The surface that this antibody Fv covered on its target, a WYL domain-containing protein from Companilactobacillus, was made mostly of β-strands, with neighbouring loops and a stretch of helix. Lysines and tyrosines lay across it, mixed with acidic and aliphatic side chains.

Target sequence: MQKIQNDYEKNYHDIKFECTLTKLGVELFYKNNYPNMYLKKVNKVYYLYGGYNQEEFDYMVQYLITLGNNVKINYPQELKDAYLAELKRIIAQY

Starting Fv: VH: EVQLVESGGGLIQPGGSLRLSCAASGLSSGFLISSWVRQAPGKGLEWVSVLLLSGKALYAGSVKGRFTISRDNSKNTLYLQMNSLRAEDTAVYYCARERVRPRQIVWGQGTTVTVSS VL: DIQMTQSPSSLSASVGDRVTITCRASQSVYNYLNWYQQKPGKAPKLLIYAASSLQSGVPSRFSGSGSGTDFTLTISSLQPEDFATYYCQQTFYLDNMTFGPGTKVDIK

The predicted pose of the binder on its target:
Amino acid sequence: MQKIQNDYEKNYHDIKFECTLTKLGVELFYKNNYPNMYLKKVNKVYYLYGGYNQEEFDYMVQYLITLGNNVKINYPQELKDAYLAELKRIIAQY
Amino acid sequence: EVQLVESGGGLIQPGGSLRLSCAASGLSSGFLISSWVRQAPGKGLEWVSVLLLSGKALYAGSVKGRFTISRDNSKNTLYLQMNSLRAEDTAVYYCARERVRPRQIVWGQGTTVTVSS
Amino acid sequence: DIQMTQSPSSLSASVGDRVTITCRASQSVYNYLNWYQQKPGKAPKLLIYAASSLQSGVPSRFSGSGSGTDFTLTISSLQPEDFATYYCQQTFYLDNMTFGPGTKVDIK
């Protein structure tokens, strides 16, 4: 079990992502963070970096929706497109 | 197992240029954040540069304007172009690259750059 | 730029001793603090990441604690192979990923 788990961890490949967060987005991130996400800072801008696999993709989109207008998805384009599509579906309820 | 191997070090006169390479093996998904770190003889570790996922490059003040970090994902290789070299750039240069999951920082064995007149 | 300090700069200890090394950042780095071990002529080896998470393959006698500006690396029972220099590094501010100046651990 331990060897199999270690081999999985060494060879597991994630789709990498990059976002920027507002100050409120940082607070929301700390209240309900997702594993494999790392907050970083460059000058005055907060960045959220991390990874997800294809099985986590829908979960990732829903998580980012919870950040509302406090997140901007910079990479990858597929994640950004899915986020925007979900926002359009939300708007369409009205 | 992921391994990093640096190359391109050597002896150079002040004002010269060198390009360091850091080739990665055993990795298909790439790295989140990639860095160069150096260590002058008998001194501590000094951060030199970082390359972000987006391609944004950041540099220590002592090398800004002289050094350029880059990567070639098709070759799984990180580079450091060093121009206008000075005696104080003499050091062992390490590459260090961060994986996402598991979170792991992989270090190379280093390549030596000696700048002397 | 963020400043990193370490204390002590060097120490001598006996096998079996509990050793503590401190690292201080000039401003909060949250838990984005790594500890490295470096032996002469070798590349640094990651021991602790995220202030307190033990890197795979590192003996459990190593532990890290702290957050914000004050951090501690502890070796619960010093072994002969632990004679080395130990560095902290902050990795929160990516435009200046500063190392501490190092702490040399020698056998008494």

Every structure and verdict here came from prediction, with no affinity measured. Numbering is sequential along each chain and follows no antibody scheme. Binder residues carry the prefix VH or VL, and unprefixed residues belong to the target.

At the start, the VH loops covered the region around D14, K16, E18 and Y49, while CDR-L3 ran along the strand from L39 to V42. Each variant was made from the best design so far, called the template, and compared with it.

## Variant 1

VL Y93→Q and VL D95→K changed two CDR-L3 residues that had rested against K41 and V42, respectively. The pair was far inferior by the score, and no reliable binding pose emerged. Losing the ring or adding positive charge near the target's lysines may have hurt, but the two effects could not be separated.

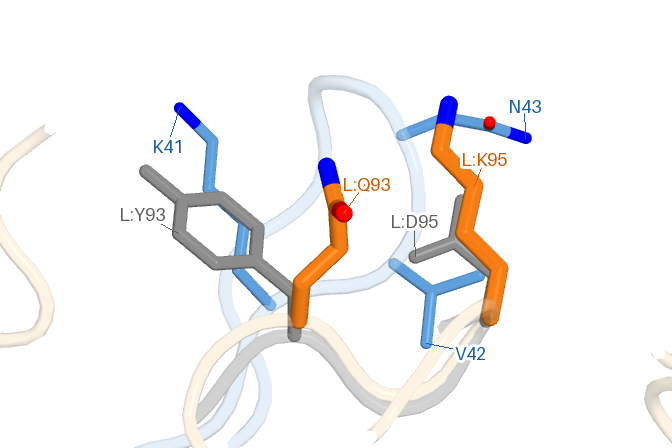
VL Y93→Q and VL D95→K near target K41, V42 and N43, with old side chains gray, new ones orange and target residues blue. Only one of the repeated predictions is pictured each time, with dashes for its possible hydrogen bonds; the text follows the consensus of the predictions, so the two can differ.

## Variant 2

In CDR-H3, VH V100→L lengthened a side chain that touched K16 and G50. This variant was superior by the score and became the template. Leucine met the same two residues, so its extra reach may simply have filled the space more snugly.

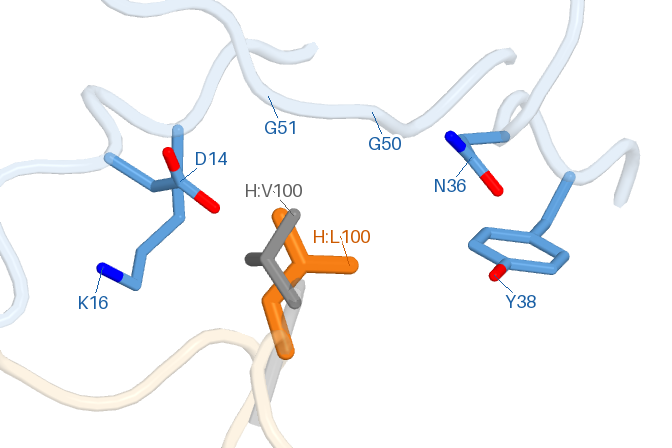
VH V100→L among target D14, K16, N36 and G50.

## Variant 3

VH K56→L replaced a CDR-H2 lysine that only grazed V42 and Y47. By the score, the result was far inferior. The Fv could not be placed with confidence, suggesting that the lysine's charge mattered more than its sparse contacts implied.

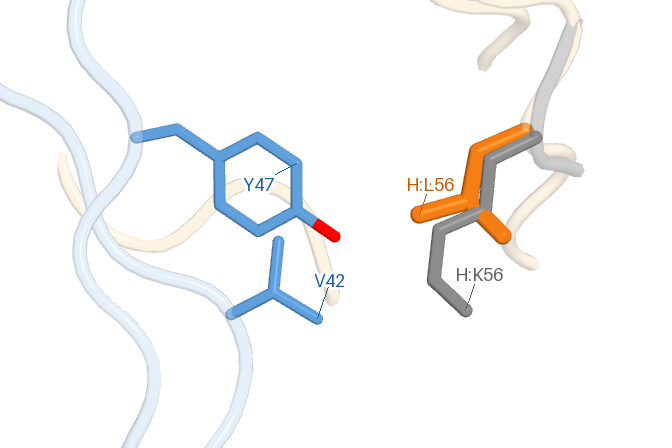
VH K56→L beside target V42 and Y47.

## Variant 4

The CDR-H1 serine changed by VH S29→H lay against Y12 and hydrogen-bonded to K16 through both backbone and side chain. The variant was about level by the score, and the template stayed. Histidine kept only a faint contact with Y12, so the serine's bonds were apparently dispensable.

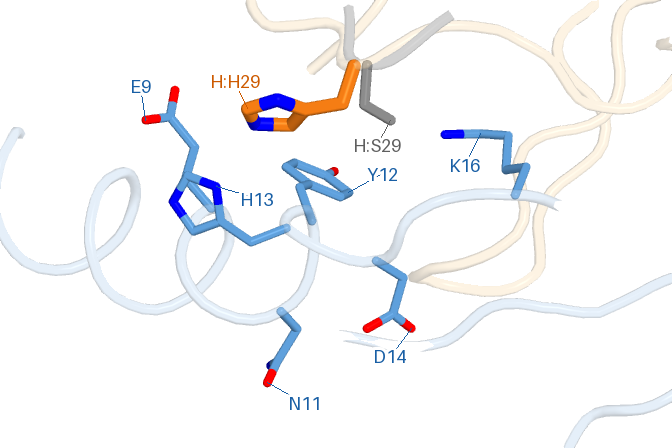
VH S29→H near target Y12 and K16.

## Variant 5

VL T91→E put an acid at a CDR-L3 position whose backbone hydrogen-bonded to K40. It proved inferior by the score. Glutamate formed a salt bridge with K40 and VH L100 reached N36, but VH L53 lost its contacts with F17 and E18. The new ion pair may have come at the expense of the fit of CDR-H2.

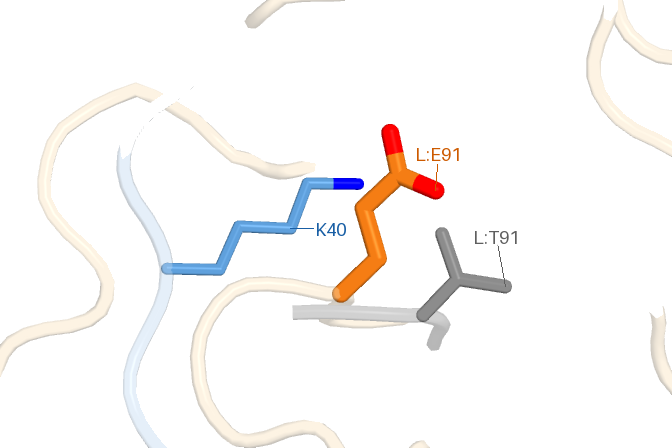
VL T91→E beside target K40.

## Variant 6

VH L58→F introduced a ring where a CDR-H2 leucine leaned on V42. The mutation left the design far inferior by the score. Phenylalanine still touched V42, but despite some gains in CDR-H3, VL L94 lost V42 and VL Y32 lost Y38. The ring probably crowded a valine shared by both chains.

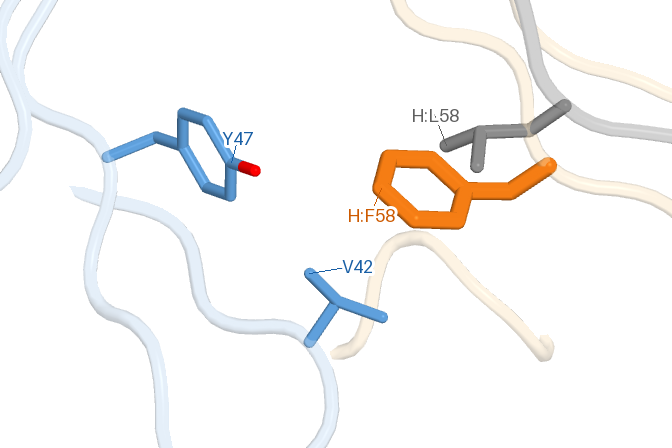
VH L58→F near target V42 and Y47.

## Variant 7

VH R99→I replaced a CDR-H3 arginine that brushed Y12, while VL Y93→F removed the hydroxyl from the ring lying on K41. Together they were superior by the score, and both entered the template. Isoleucine made no lasting target contact, and phenylalanine stayed on K41. Elsewhere, VH L52 met E18, VH K56 settled against Y47, and VH E98 hydrogen-bonded to Y49. The benefit looked indirect, though this variant alone could not assign it to either mutation.

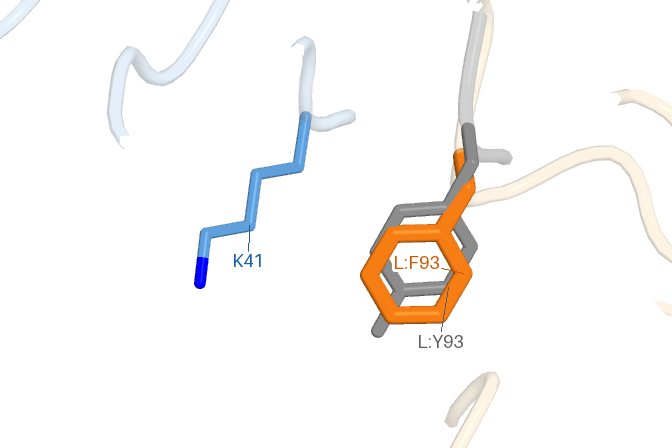
VL Y93→F beside target K41.

## Variant 8

VH S54→R enlarged a CDR-H2 serine that touched N74 and hydrogen-bonded to E18 through backbone and hydroxyl. Arginine was inferior by the score. The Fv adopted a different pose, with the arginine bonding to the backbone of E9 and forming a salt bridge with E55. The serine's niche was probably too small for it.

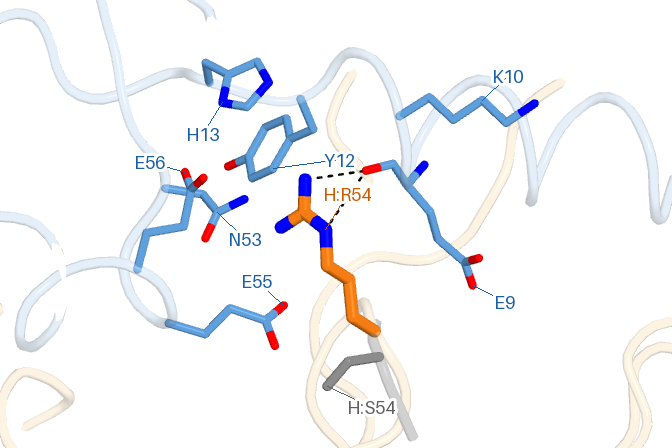
VH S54→R with target E9 and E55.

## Variant 9

The aspartate replaced in VL D95→L sat against V42 and hydrogen-bonded to the backbone of N43. The variant came out far inferior by the score. Its pose was different, leaving leucine in only glancing contact with N32. The polar bond, which a leucine side chain cannot make, may have helped hold CDR-L3 in register.

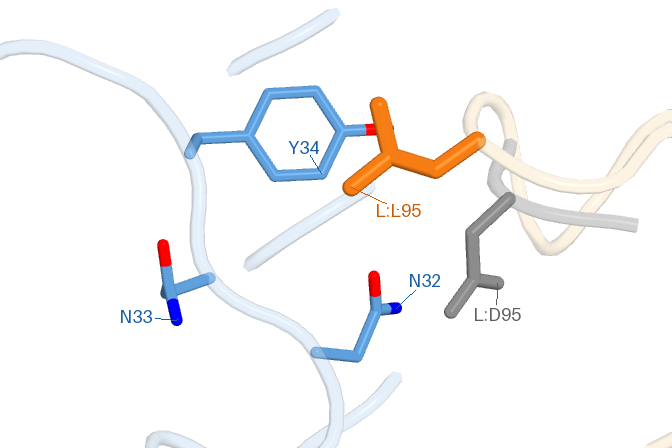
VL D95→L near target N32, N33 and Y34.

## Variant 10

VL T91→G removed the side chain of a threonine that, in this template, bonded to K40 through both hydroxyl and backbone. By the score, glycine was far inferior. No dependable pose was found, perhaps because the mutation both deleted a hydrogen bond and loosened the loop.

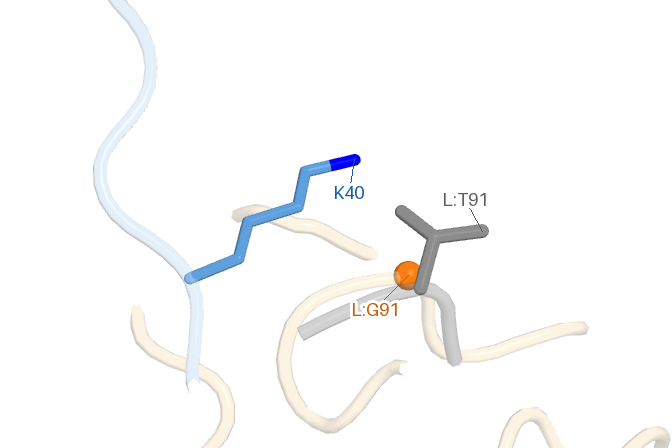
VL T91→G beside target K40.

## Variant 11

VH S28→V altered a CDR-H1 serine with no persistent target contact. This design was far inferior by the score. Valine found no stable partner either, yet the pose shifted. Direct contacts did not explain the result.

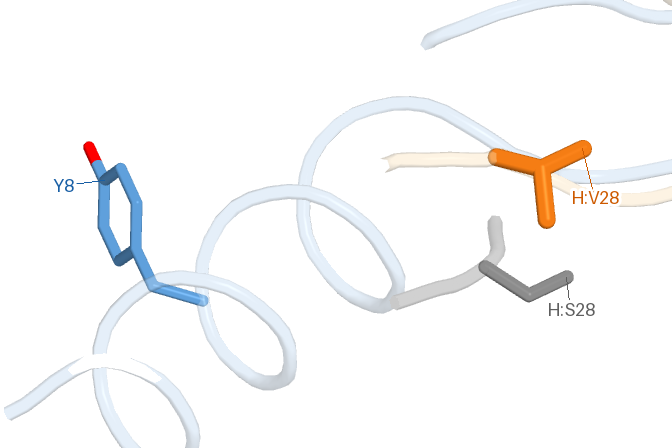
VH S28→V with target Y8.

## Variant 12

VL F93→N exchanged the ring on K41 for a small amide. The exchange was far inferior by the score. Asparagine only skimmed K41 and N43, and although other VL contacts appeared, VH L52 lost E18 and VH K56 lost Y47. A broad ring likely suited the lysine's hydrocarbon stem better.

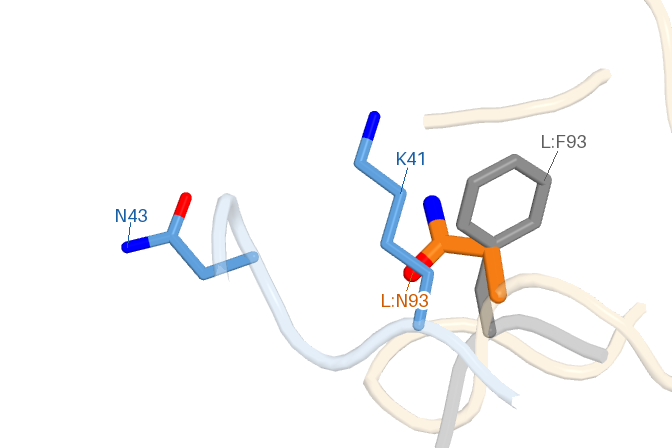
VL F93→N near target K41 and N43.

## Variant 13

VH S54→Y placed an aromatic residue where serine had bonded to E18 and touched N74. Tyrosine proved far inferior by the score and gave no trustworthy pose. As with arginine, excess bulk was a plausible cause.

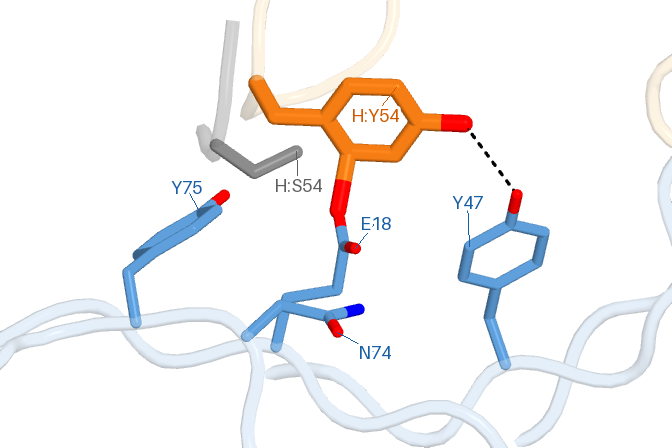
VH S54→Y among target E18, Y47, N74 and Y75.

## Variant 14

VH G30→A added a methyl group to a CDR-H1 glycine that scarcely reached K16. The outcome was far inferior by the score. Alanine's contact stayed marginal and some contacts formed elsewhere, but those gained in variant 7 with E18, Y47 and Y49 disappeared. Glycine may have allowed a backbone shape that supported the neighbouring loops.

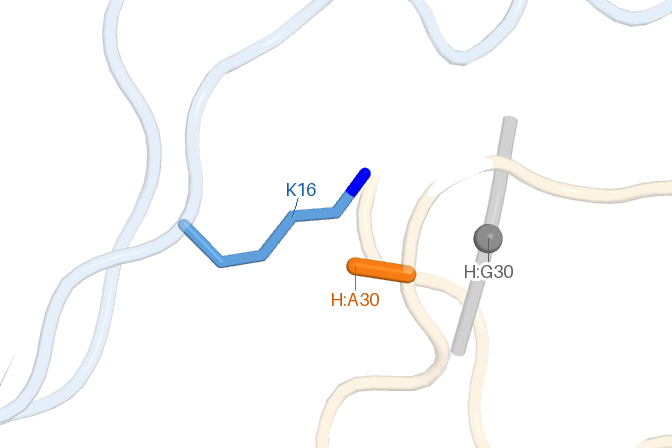
VH G30→A near target K16.

## Variant 15

VL F93→Y returned the hydroxyl to the ring resting on K41. Superior by the score, this variant became the template. Tyrosine kept the K41 contact and VH R101 gained packing against E9, though no contact explained the hydroxyl's advantage. The design now differed from variant 2 only by VH R99→I, pointing to that mutation as the source of the gain in variant 7.

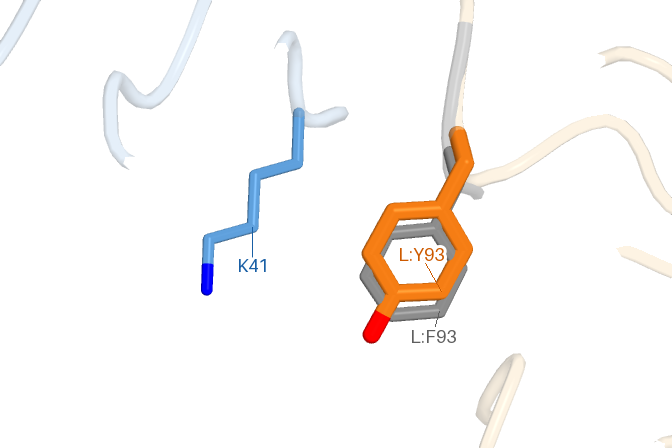
VL F93→Y beside target K41.

## Variant 16

VH K56→D reversed the charge of the lysine lying against Y47. It was far inferior by the score, with no convincing pose. Aspartate was probably too short to cover the ring and may have been repelled by E18. Like leucine earlier, it also removed a positive charge.

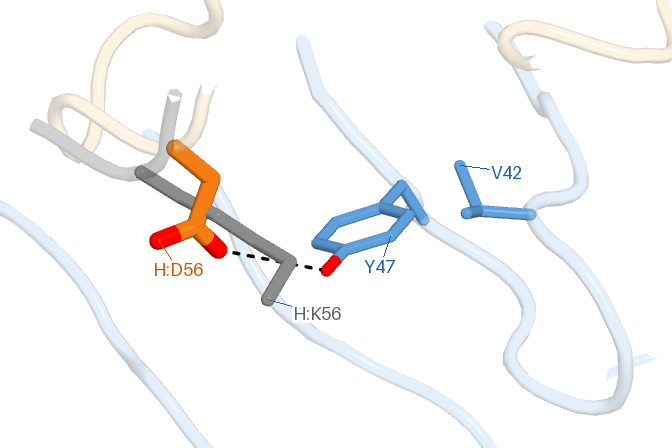
VH K56→D near target V42 and Y47.

## Variant 17

VH R101→N was combined with VL Y93→F. The CDR-H3 arginine had lain against E9 and D14, bonding to the backbone of the first and salt-bridging the second, while the tyrosine covered K41. The combination was inferior by the score. Asparagine bonded to the backbone of H13 instead, and phenylalanine remained on K41. The lost salt bridge may have contributed, but variant 15 had already shown a cost for the phenylalanine.

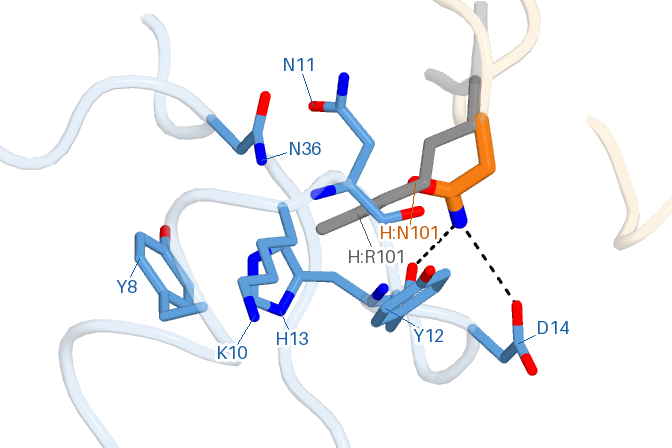
VH R101→N near target H13 and D14.

## Variant 18

VH R101→L, on its own, replaced the same arginine that engaged E9 and D14. By the score, leucine was far inferior. It rested on H13, and amid gains and losses elsewhere, VH L52 left E18 and VH E98 lost its bond to Y49. This acidic patch appeared to favor a positive, hydrogen-bonding partner.

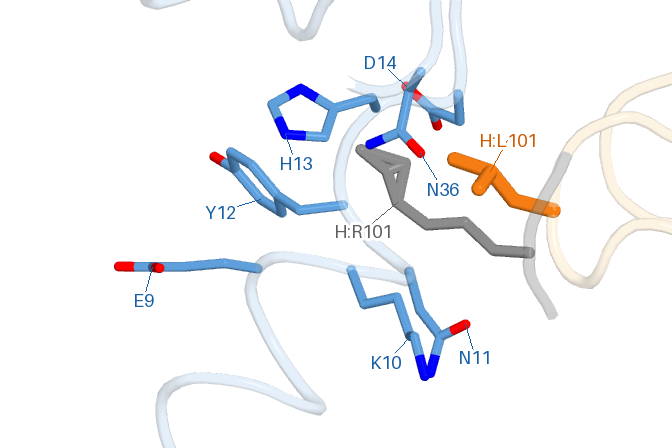
VH R101→L among target E9, H13 and D14.

## The final design

Variant 15 was the best overall and far superior to the start by the score. It carried VH R99→I and VH V100→L, with VL Y93 restored, and its interface was predicted with moderate confidence.

Final Fv: VH: EVQLVESGGGLIQPGGSLRLSCAASGLSSGFLISSWVRQAPGKGLEWVSVLLLSGKALYAGSVKGRFTISRDNSKNTLYLQMNSLRAEDTAVYYCAREILRPRQIVWGQGTTVTVSS VL: DIQMTQSPSSLSASVGDRVTITCRASQSVYNYLNWYQQKPGKAPKLLIYAASSLQSGVPSRFSGSGSGTDFTLTISSLQPEDFATYYCQQTFYLDNMTFGPGTKVDIK

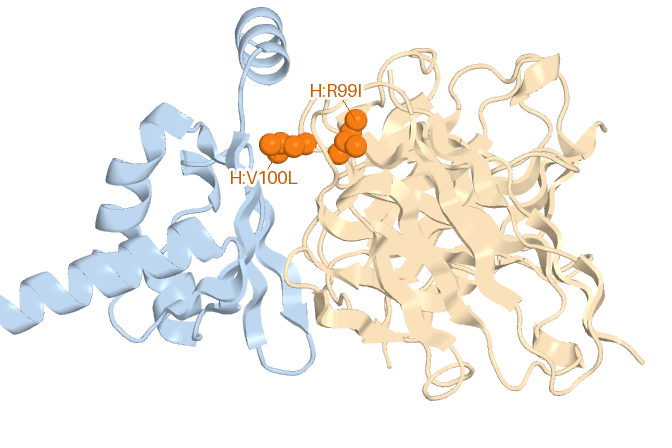
The final complex, with the target pale blue, the binder pale orange and the side chains from VH R99→I and VH V100→L as orange spheres.

## What this target wants

The predictions favored a binder anchored by both chains. In CDR-L3, VL F92 and VL L94 paired their backbones with K41. Around them, the preferred residues were threonine at VL 91 for K40, an aromatic ring at VL 93 for K41, ideally tyrosine, and aspartate at VL 95 for the backbone of N43.

In CDR-H2, they favored a small hydrogen-bond donor at VH 54 for E18, lysine at VH 56 over Y47, and leucine at VH 58 against V42. CDR-H3 did best with aliphatic residues at VH 99 and VH 100, the latter ending up against D14 and N36, and arginine at VH 101 for E9 and D14.

The predictions argued against extra bulk at VH 54 or VH 58, against removing the charges at VH 56, VH 101 or VL 95, and against assuming that a new salt bridge must help. They also favored keeping VH S28 and VH G30 small, even though both made little or no contact with the target.